# Designing a minibinder for a RICIN domain-containing protein

The target is a RICIN domain-containing protein from Actinomycetes.

Target sequence: MRLFVTTAALLLAGTGLLADAAGASAATSSRGPEAHSAAQSFNQIRNAAFSQCIDAPGGALNVQLRLAPCSRSTGTRLWTFVPTGAANTFFVVNRASGFCMEVNNGTSTPGETVDEFTCNGSAAEQWVAEGLTLRHAGTNQCLDTVGGRGSNLMQFTCGQAVPAGAQSWIIE

Starting binder sequence: SIQELYEKAKEQLKDYKFVYKENKKRYKNYKSKKGYSKKLVEAVKYFVEFLKEVIEELEELIEELKKLQ

Computed backbone of the complex, before any changes:
Amino acid sequence: MRLFVTTAALLLAGTGLLADAAGASAATSSRGPEAHSAAQSFNQIRNAAFSQCIDAPGGALNVQLRLAPCSRSTGTRLWTFVPTGAANTFFVVNRASGFCMEVNNGTSTPGETVDEFTCNGSAAEQWVAEGLTLRHAGTNQCLDTVGGRGSNLMQFTCGQAVPAGAQSWIIE
Amino acid sequence: SIQELYEKAKEQLKDYKFVYKENKKRYKNYKSKKGYSKKLVEAVKYFVEFLKEVIEELEELIEELKKLQ
Repeated sequence: MRLFVTTAALLLAGTGLLADAAGASAATSSRGPEAHSAAQSFNQIRNAAFSQCIDAPGGALNVQLRLAPCSRSTGTRLWTFVPTGAANTFFVVNRASGFCMEVNNGTSTPGETVDEFTCNGSAAEQWVAEGLTLRHAGTNQCLDTVGGRGSNLMQFTCGQAVPAGAQSWIIE
Repeated sequence: SIQELYEKAKEQLKDYKFVYKENKKRYKNYKSKKGYSKKLVEAVKYFVEFLKEVIEELEELIEELKKLQ
């Protein structure tokens, strides 16, 4: 009973209305993962450096996520943030597949692939929204791109984006 | 405002219900087929149960917000 009430309060706190999240809402962009966290149904997640959106090709299990041209009519390029109950921590769920964004292999090696997998609640599927970044809860690394437009996503050391903005994500 | 919070909670409830429905279907499919580990099937079952509890709390919260308007 108390856990359920606590969970609901955390869900609303993610919107900034119950937990006095005014300080958190001071993030650079009102469209970043932290500011957006619980406010919207399904949205595209756009890379600031390359102006392309996260896609799960074919909505397939274990498919590597990649950048692709943004499209609000393409369900594999739309995602929702489902709070885990921990502060600013979310499952990121694909509209087309219902799978969760995860880091494969369970290793913390920078450059490990990001794919989608059956939602199972594990730390491999949990992402901490901090300003414009998405930090993997299990490995403490940030969502990044292997290269430019059309490239696969990876986890990489937070703060070491090349080019600037490669670890910055706009929810829209 | 209470009205703003109510609208956001309703939108969030729609997202949770979609995720719940898709993963409930997945759980049933995985449970009935061979080739999926018992560990994975049980993890998906736990996730589905987690979503159900959150949905119930959201529904209760939405009702409380409705009363405050």

All structures and binding effects here are computed predictions, not experimental measurements.

## Contacts along the two helices

What happens when the binder's aspartate 15 changes to leucine and glutamate 57 to tyrosine?

Result: A predicted loss, with no reliable placement of the binder. In the parent sequence, first-helix Asp15 hydrogen-bonds to target Ser41 and Thr80, which leucine's side chain cannot do. Second-helix Glu57 bonds to the backbone of target Val5 and Ala8, so either mutation could be responsible.

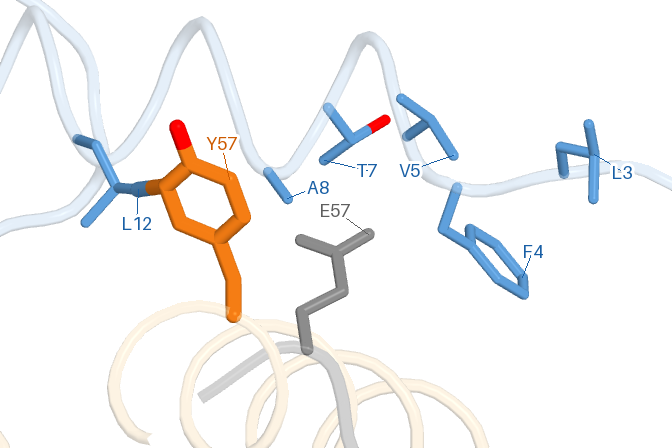
Glutamate 57 to tyrosine near target Phe4, Val5 and Ala8, with the old side chain gray, the new one orange and target residues blue. The close-ups each come from a single predicted structure, whose polar contacts are dashed; the text follows the consensus of the predictions, so the two can differ.

How does a variant fare with glutamine 12 to isoleucine and alanine 43 to threonine?

Result: This is a predicted loss, and the docking becomes uncertain. Gln12 rests against target Leu11, while Ala43 grazes target Asn120. Both replacements branch near the backbone and may suit these helices poorly.

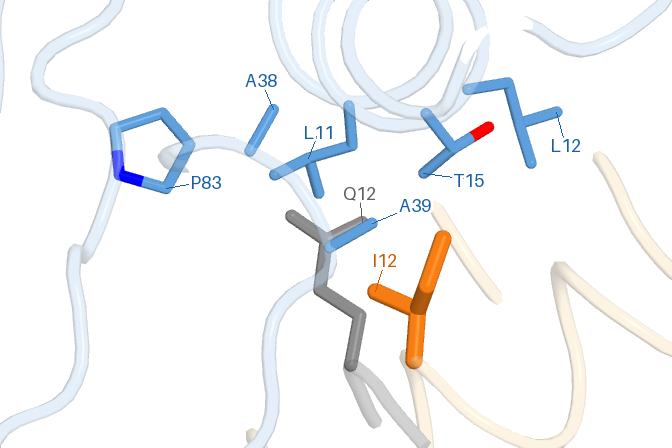
Glutamine 12 to isoleucine near target Leu11, Ala39 and Pro83.

What about glutamate 11 to isoleucine with tyrosine 30 to lysine?

Result: A large predicted gain makes this the new parent sequence. Glu11 hardly reaches the target, whereas Ile11 packs against target Ala38 and Ala39, plausibly a better home for a nonpolar side chain. Lys30 gives up tyrosine's hydrogen bond to target Thr118. The binder also shifts, bringing Asp15 and Val19 against target Phe42.

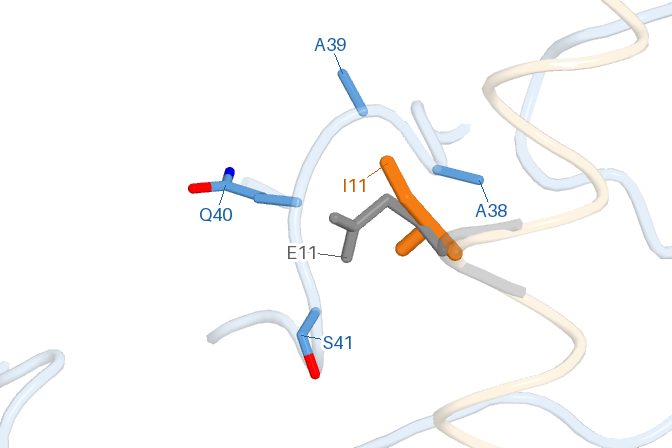
Glutamate 11 to isoleucine beside target Ala38, Ala39 and Ser41.

## The second helix and the surface around target Phe91

What follows from arginine 26 to threonine, phenylalanine 47 to glutamine and glutamate 60 to proline?

Result: The predicted loss is large, leaving no dependable binding position. Arg26 bonds to the backbone of target Ser97, and Phe47 covers target Phe91, Cys119 and Asn120. Shorter or more polar replacements may forfeit these contacts. Glu60 has no regular partner, but proline could disrupt its helix.

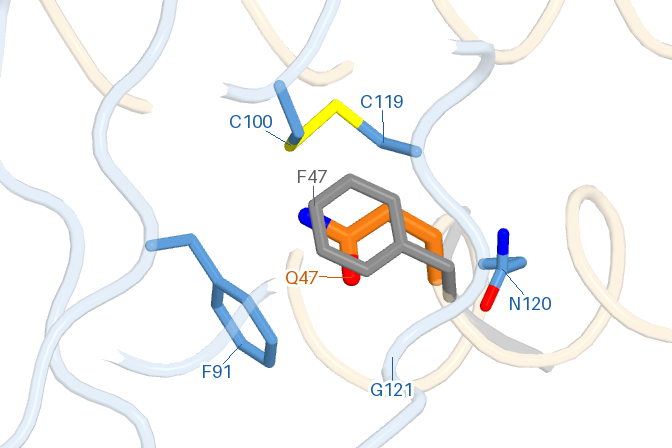
Phenylalanine 47 to glutamine near target Phe91, Cys119 and Asn120.

What if lysine 8 becomes tryptophan, alanine 43 histidine and phenylalanine 50 glutamine?

Result: A large predicted loss, with the binder's position unresolved. Lys8 has no lasting contact to lose. Histidine may crowd target Asn120, where Ala43 sits, and glutamine removes the ring lying against target Pro83, Thr84 and Phe91. These effects cannot be separated.

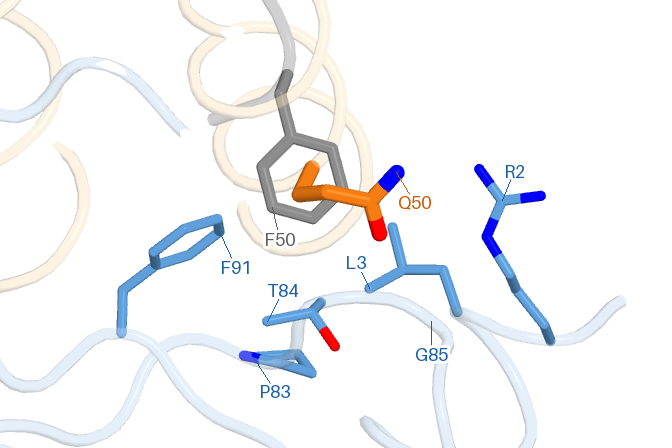
Phenylalanine 50 to glutamine near target Pro83, Thr84 and Phe91.

Where do phenylalanine 47 to arginine, leucine 51 to methionine and glutamate 64 to leucine lead?

Result: They bring a large predicted loss. The binder moves elsewhere, with Arg47 forming a salt bridge to target Asp144. Position 51 trades packing on target Val82 for glancing contacts, and position 64 stays unengaged. A charge probably suits the nonpolar patch around target Phe91 poorly.

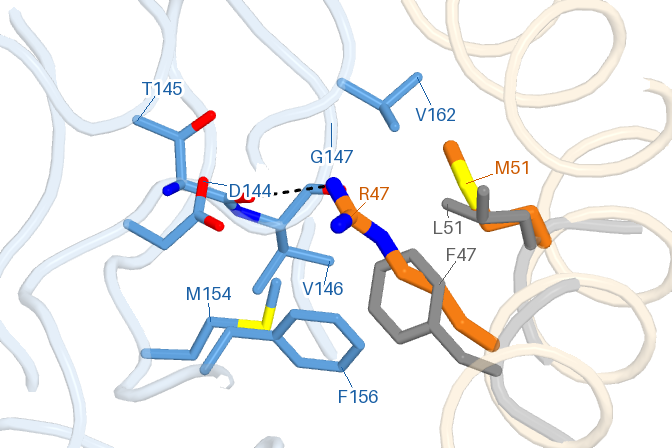
Phenylalanine 47 to arginine and leucine 51 to methionine near target Asp144, Val146 and Phe156.

How does the binder respond to asparagine 23 to glutamate, glutamate 53 to arginine and glutamate 57 to glutamine?

Result: The variant suffers a large predicted loss and finds no clear placement. In the parent sequence, Asn23 bonds to the backbone of target Gly98, and Glu57 pairs with target Arg2. Neutral glutamine cannot keep that salt bridge, and Arg53, replacing an unengaged residue, adds positive charge nearby.

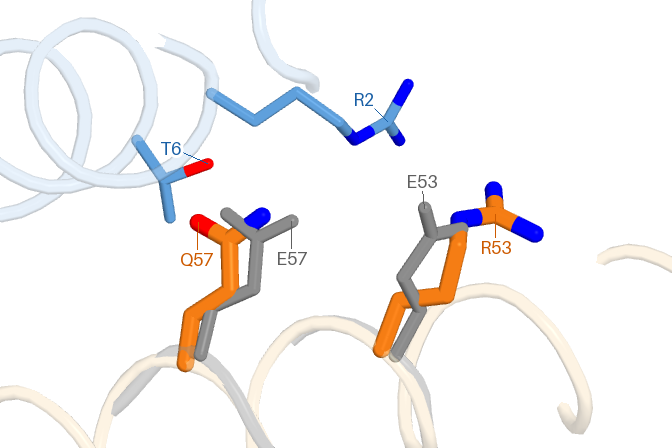
Glutamate 57 to glutamine and glutamate 53 to arginine near target Arg2 and Thr6.

What comes of isoleucine 11 to glutamate, leucine 40 to glutamine and phenylalanine 47 to methionine?

Result: A predicted loss. Glu11 lets go of target Ala38 and Ala39. As the binder shifts, Gln40 leaves target Phe117 and bonds to the backbone of target Asn120, while Met47 still covers target Phe91 and Cys119. The missing isoleucine is a plausible cause, though not an isolated one.

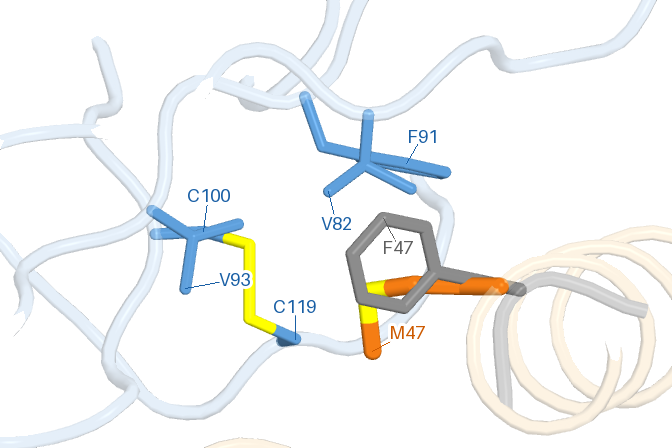
Phenylalanine 47 to methionine near target Val82, Phe91 and Cys119.

## The rim and the middle of the interface

What is the effect of leucine 40 to isoleucine with leucine 61 to alanine?

Result: The pair produces a large predicted loss and an uncertain complex. Leu40 touches target Phe117 and Asn120, and Leu61 touches target Leu10. Isoleucine reshapes one contact and alanine shortens the reach of the other, perhaps also loosening the packing between the binder's helices.

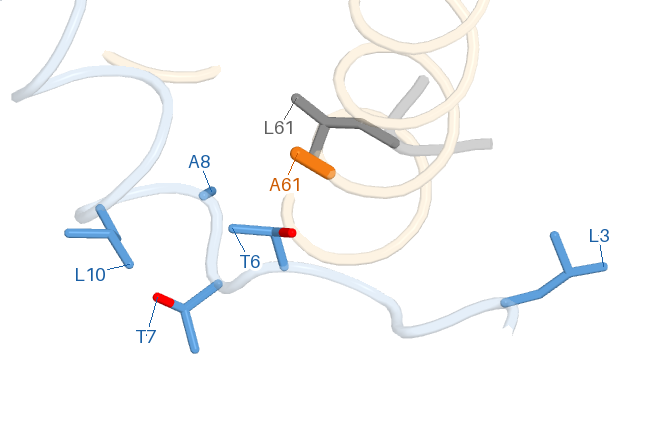
Leucine 61 to alanine near target Thr7 and Leu10.

What happens with glutamate 4 to arginine, aspartate 15 to glutamine and glutamate 57 to leucine?

Result: There is a large predicted loss. Previously unengaged position 4 gains a salt bridge to target Asp20, and Gln15 finds new hydrogen bonds, including one to target Thr80. However, Asp15's bonds to target Ser41 and Phe42 disappear, as does Glu57's pairing with target Arg2. The new contacts apparently do not compensate.

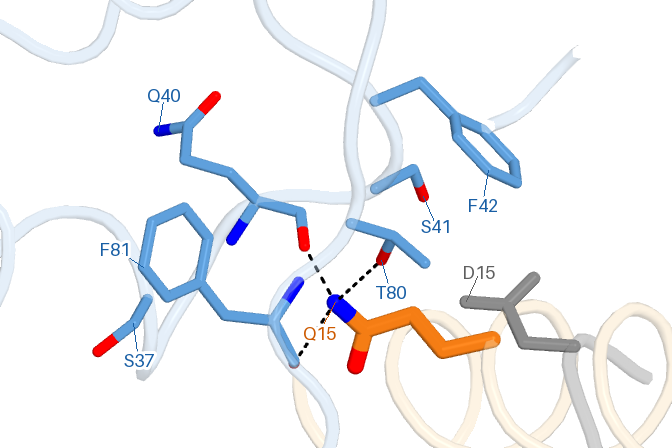
Aspartate 15 to glutamine near target Ser41, Phe42 and Thr80.

How about asparagine 23 to methionine and phenylalanine 47 to tryptophan?

Result: A large predicted loss, without a convincing bound arrangement. Methionine cannot reproduce Asn23's side-chain hydrogen bond to target Gly98, and tryptophan may be too bulky for the space beside target Phe91 and Cys119.

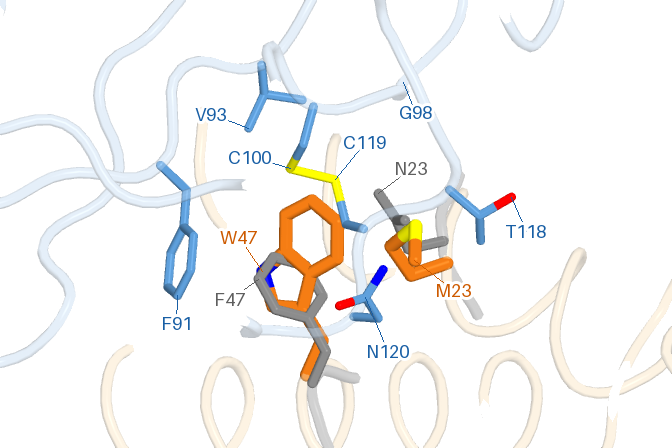
Phenylalanine 47 to tryptophan and asparagine 23 to methionine near target Phe91, Gly98 and Cys119.

What do leucine 5 to tyrosine and phenylalanine 50 to methionine do together?

Result: They cause a large predicted loss. Tyr5 keeps leucine's contact with target Leu17 and adds target Ala24. Met50 retains target Phe91 but no longer reaches target Pro83 or Thr84, which may contribute as the binder shifts.

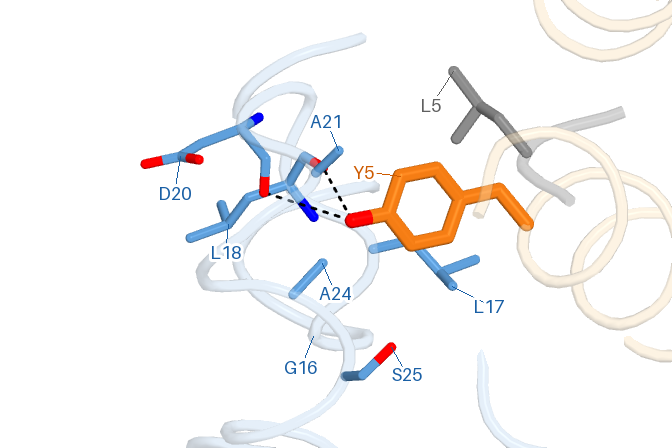
Leucine 5 to tyrosine near target Leu17 and Ala24.

## Around target Phe42 and Cys119

How does leucine 40 to glutamate combine with phenylalanine 47 to leucine?

Result: Predicted binding is about unchanged, and the parent sequence stays. Glu40 moves from target Phe117 to Gly121 and Ser122, while Leu47 still covers target Phe91 and Cys119. Asp15 gains a salt bridge to target Arg95. Position 47 therefore seems to accept a nonpolar side chain without a ring.

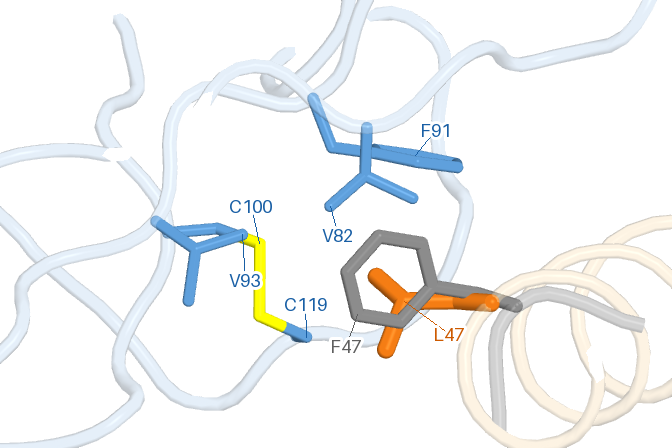
Phenylalanine 47 to leucine near target Val82, Phe91 and Cys119.

What if isoleucine 11 becomes lysine and aspartate 15 becomes leucine?

Result: The model gives a large predicted loss and cannot place the binder reliably. The mutations put a charge where Ile11 meets the target's alanines and remove the group that bonds to target Ser41 and Phe42. Both probably mismatch the local chemistry.

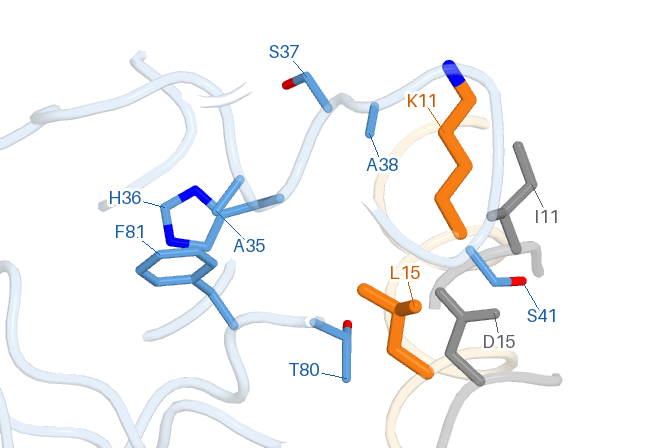
Aspartate 15 to leucine and isoleucine 11 to lysine near target Ala38, Ser41 and Thr80.

What follows from phenylalanine 18 to leucine and glutamate 60 to aspartate?

Result: A large predicted loss, with the docking in doubt. Phe18 lies against target Phe42 and Arg95, both good partners for an aromatic ring. Glu60 has no stable contact, so the lost ring is the likelier cause, although aspartate can also weaken a helix.

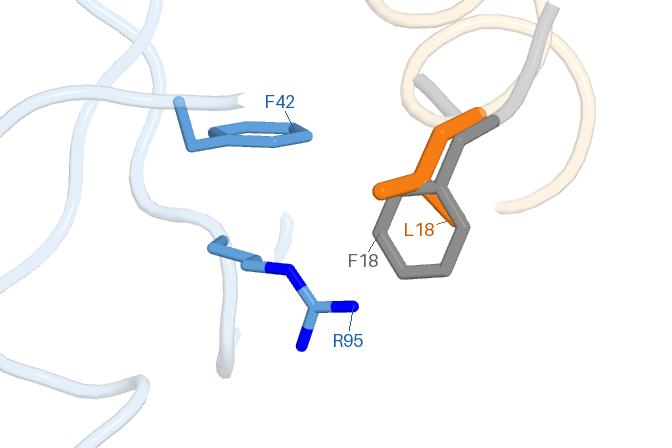
Phenylalanine 18 to leucine beside target Phe42 and Arg95.

How does the variant with lysine 30 to tyrosine and alanine 43 to glycine compare?

Result: It shows a predicted gain and becomes the parent sequence. Unlike lysine, Tyr30 hydrogen-bonds to target Thr118, taking over from binder Tyr36. Gly43 only brushes target Asn120, where alanine packs, perhaps leaving room for binder Leu40 and Tyr46 to reach target Thr118 and Gly121, respectively.

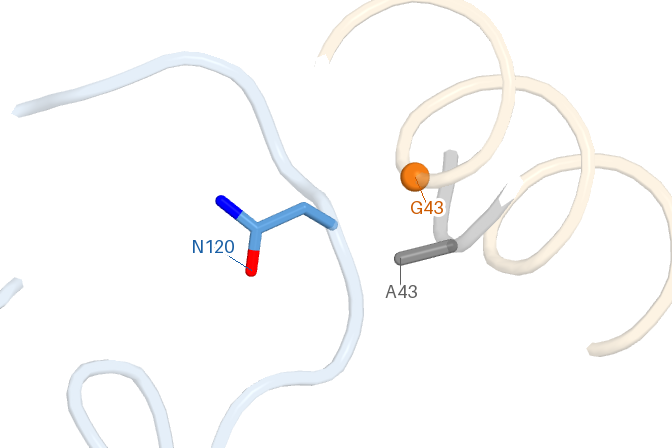
Alanine 43 to glycine beside target Asn120.

What happens with asparagine 23 to tyrosine, glutamate 49 to aspartate and phenylalanine 50 to asparagine?

Result: A predicted gain carries all three mutations forward. Tyr23 keeps the backbone bond to target Gly98, adds one to target Cys119 and packs against both. Asn50 exchanges phenylalanine's packing for a backbone bond to target Pro83, while position 49 remains unengaged. Satisfying these backbone groups may help, but no single mutation can be credited.

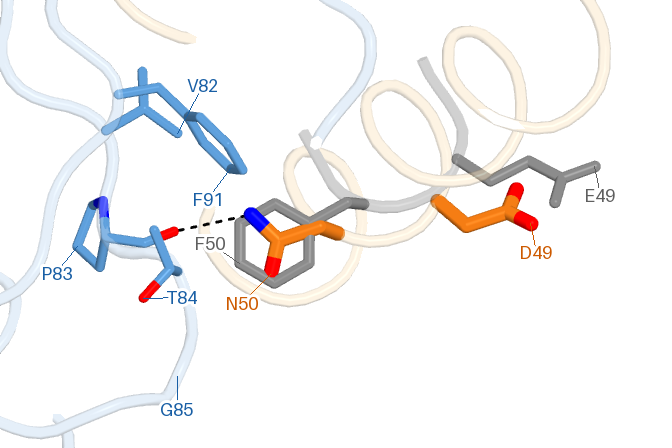
Phenylalanine 50 to asparagine and glutamate 49 to aspartate near target Pro83, Thr84 and Phe91.

## What the target wants

This last variant is the best overall, with a confidently modelled interface and a large predicted gain over the start. Its new residues are Ile11, Tyr23, Gly43, Asp49 and Asn50.

Final binder sequence: SIQELYEKAKIQLKDYKFVYKEYKKRYKNYKSKKGYSKKLVEGVKYFVDNLKEVIEELEELIEELKKLQ

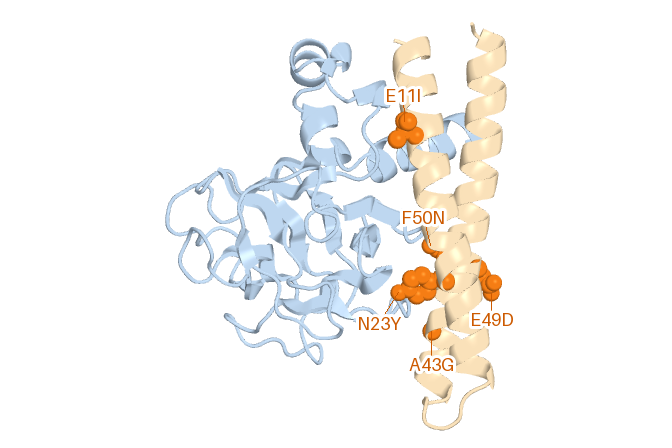
The final complex, with the target pale blue, the binder pale orange and side chains that differ from the start as orange spheres.

On the binder's first helix, the predictions favor nonpolar Ile11 near target Ala39, short polar Asp15 at target Ser41 and Phe42, and aromatic Phe18 against target Phe42 and Arg95. Tyrosines at 23 and 30 supply both packing and hydrogen bonds along the target's Gly98 and Thr118–Cys119 loops.

On the second helix, they favor a small residue at 43, phenylalanine or perhaps leucine at 47 against target Phe91, and, alongside Tyr23, asparagine at 50 bonding to target Pro83.

Because every variant combines mutations, the warnings are tentative. The predictions argue against a charge at 11, replacing Asp15, Phe18 or Glu57, bulk at 43, and polar or oversized side chains at 47.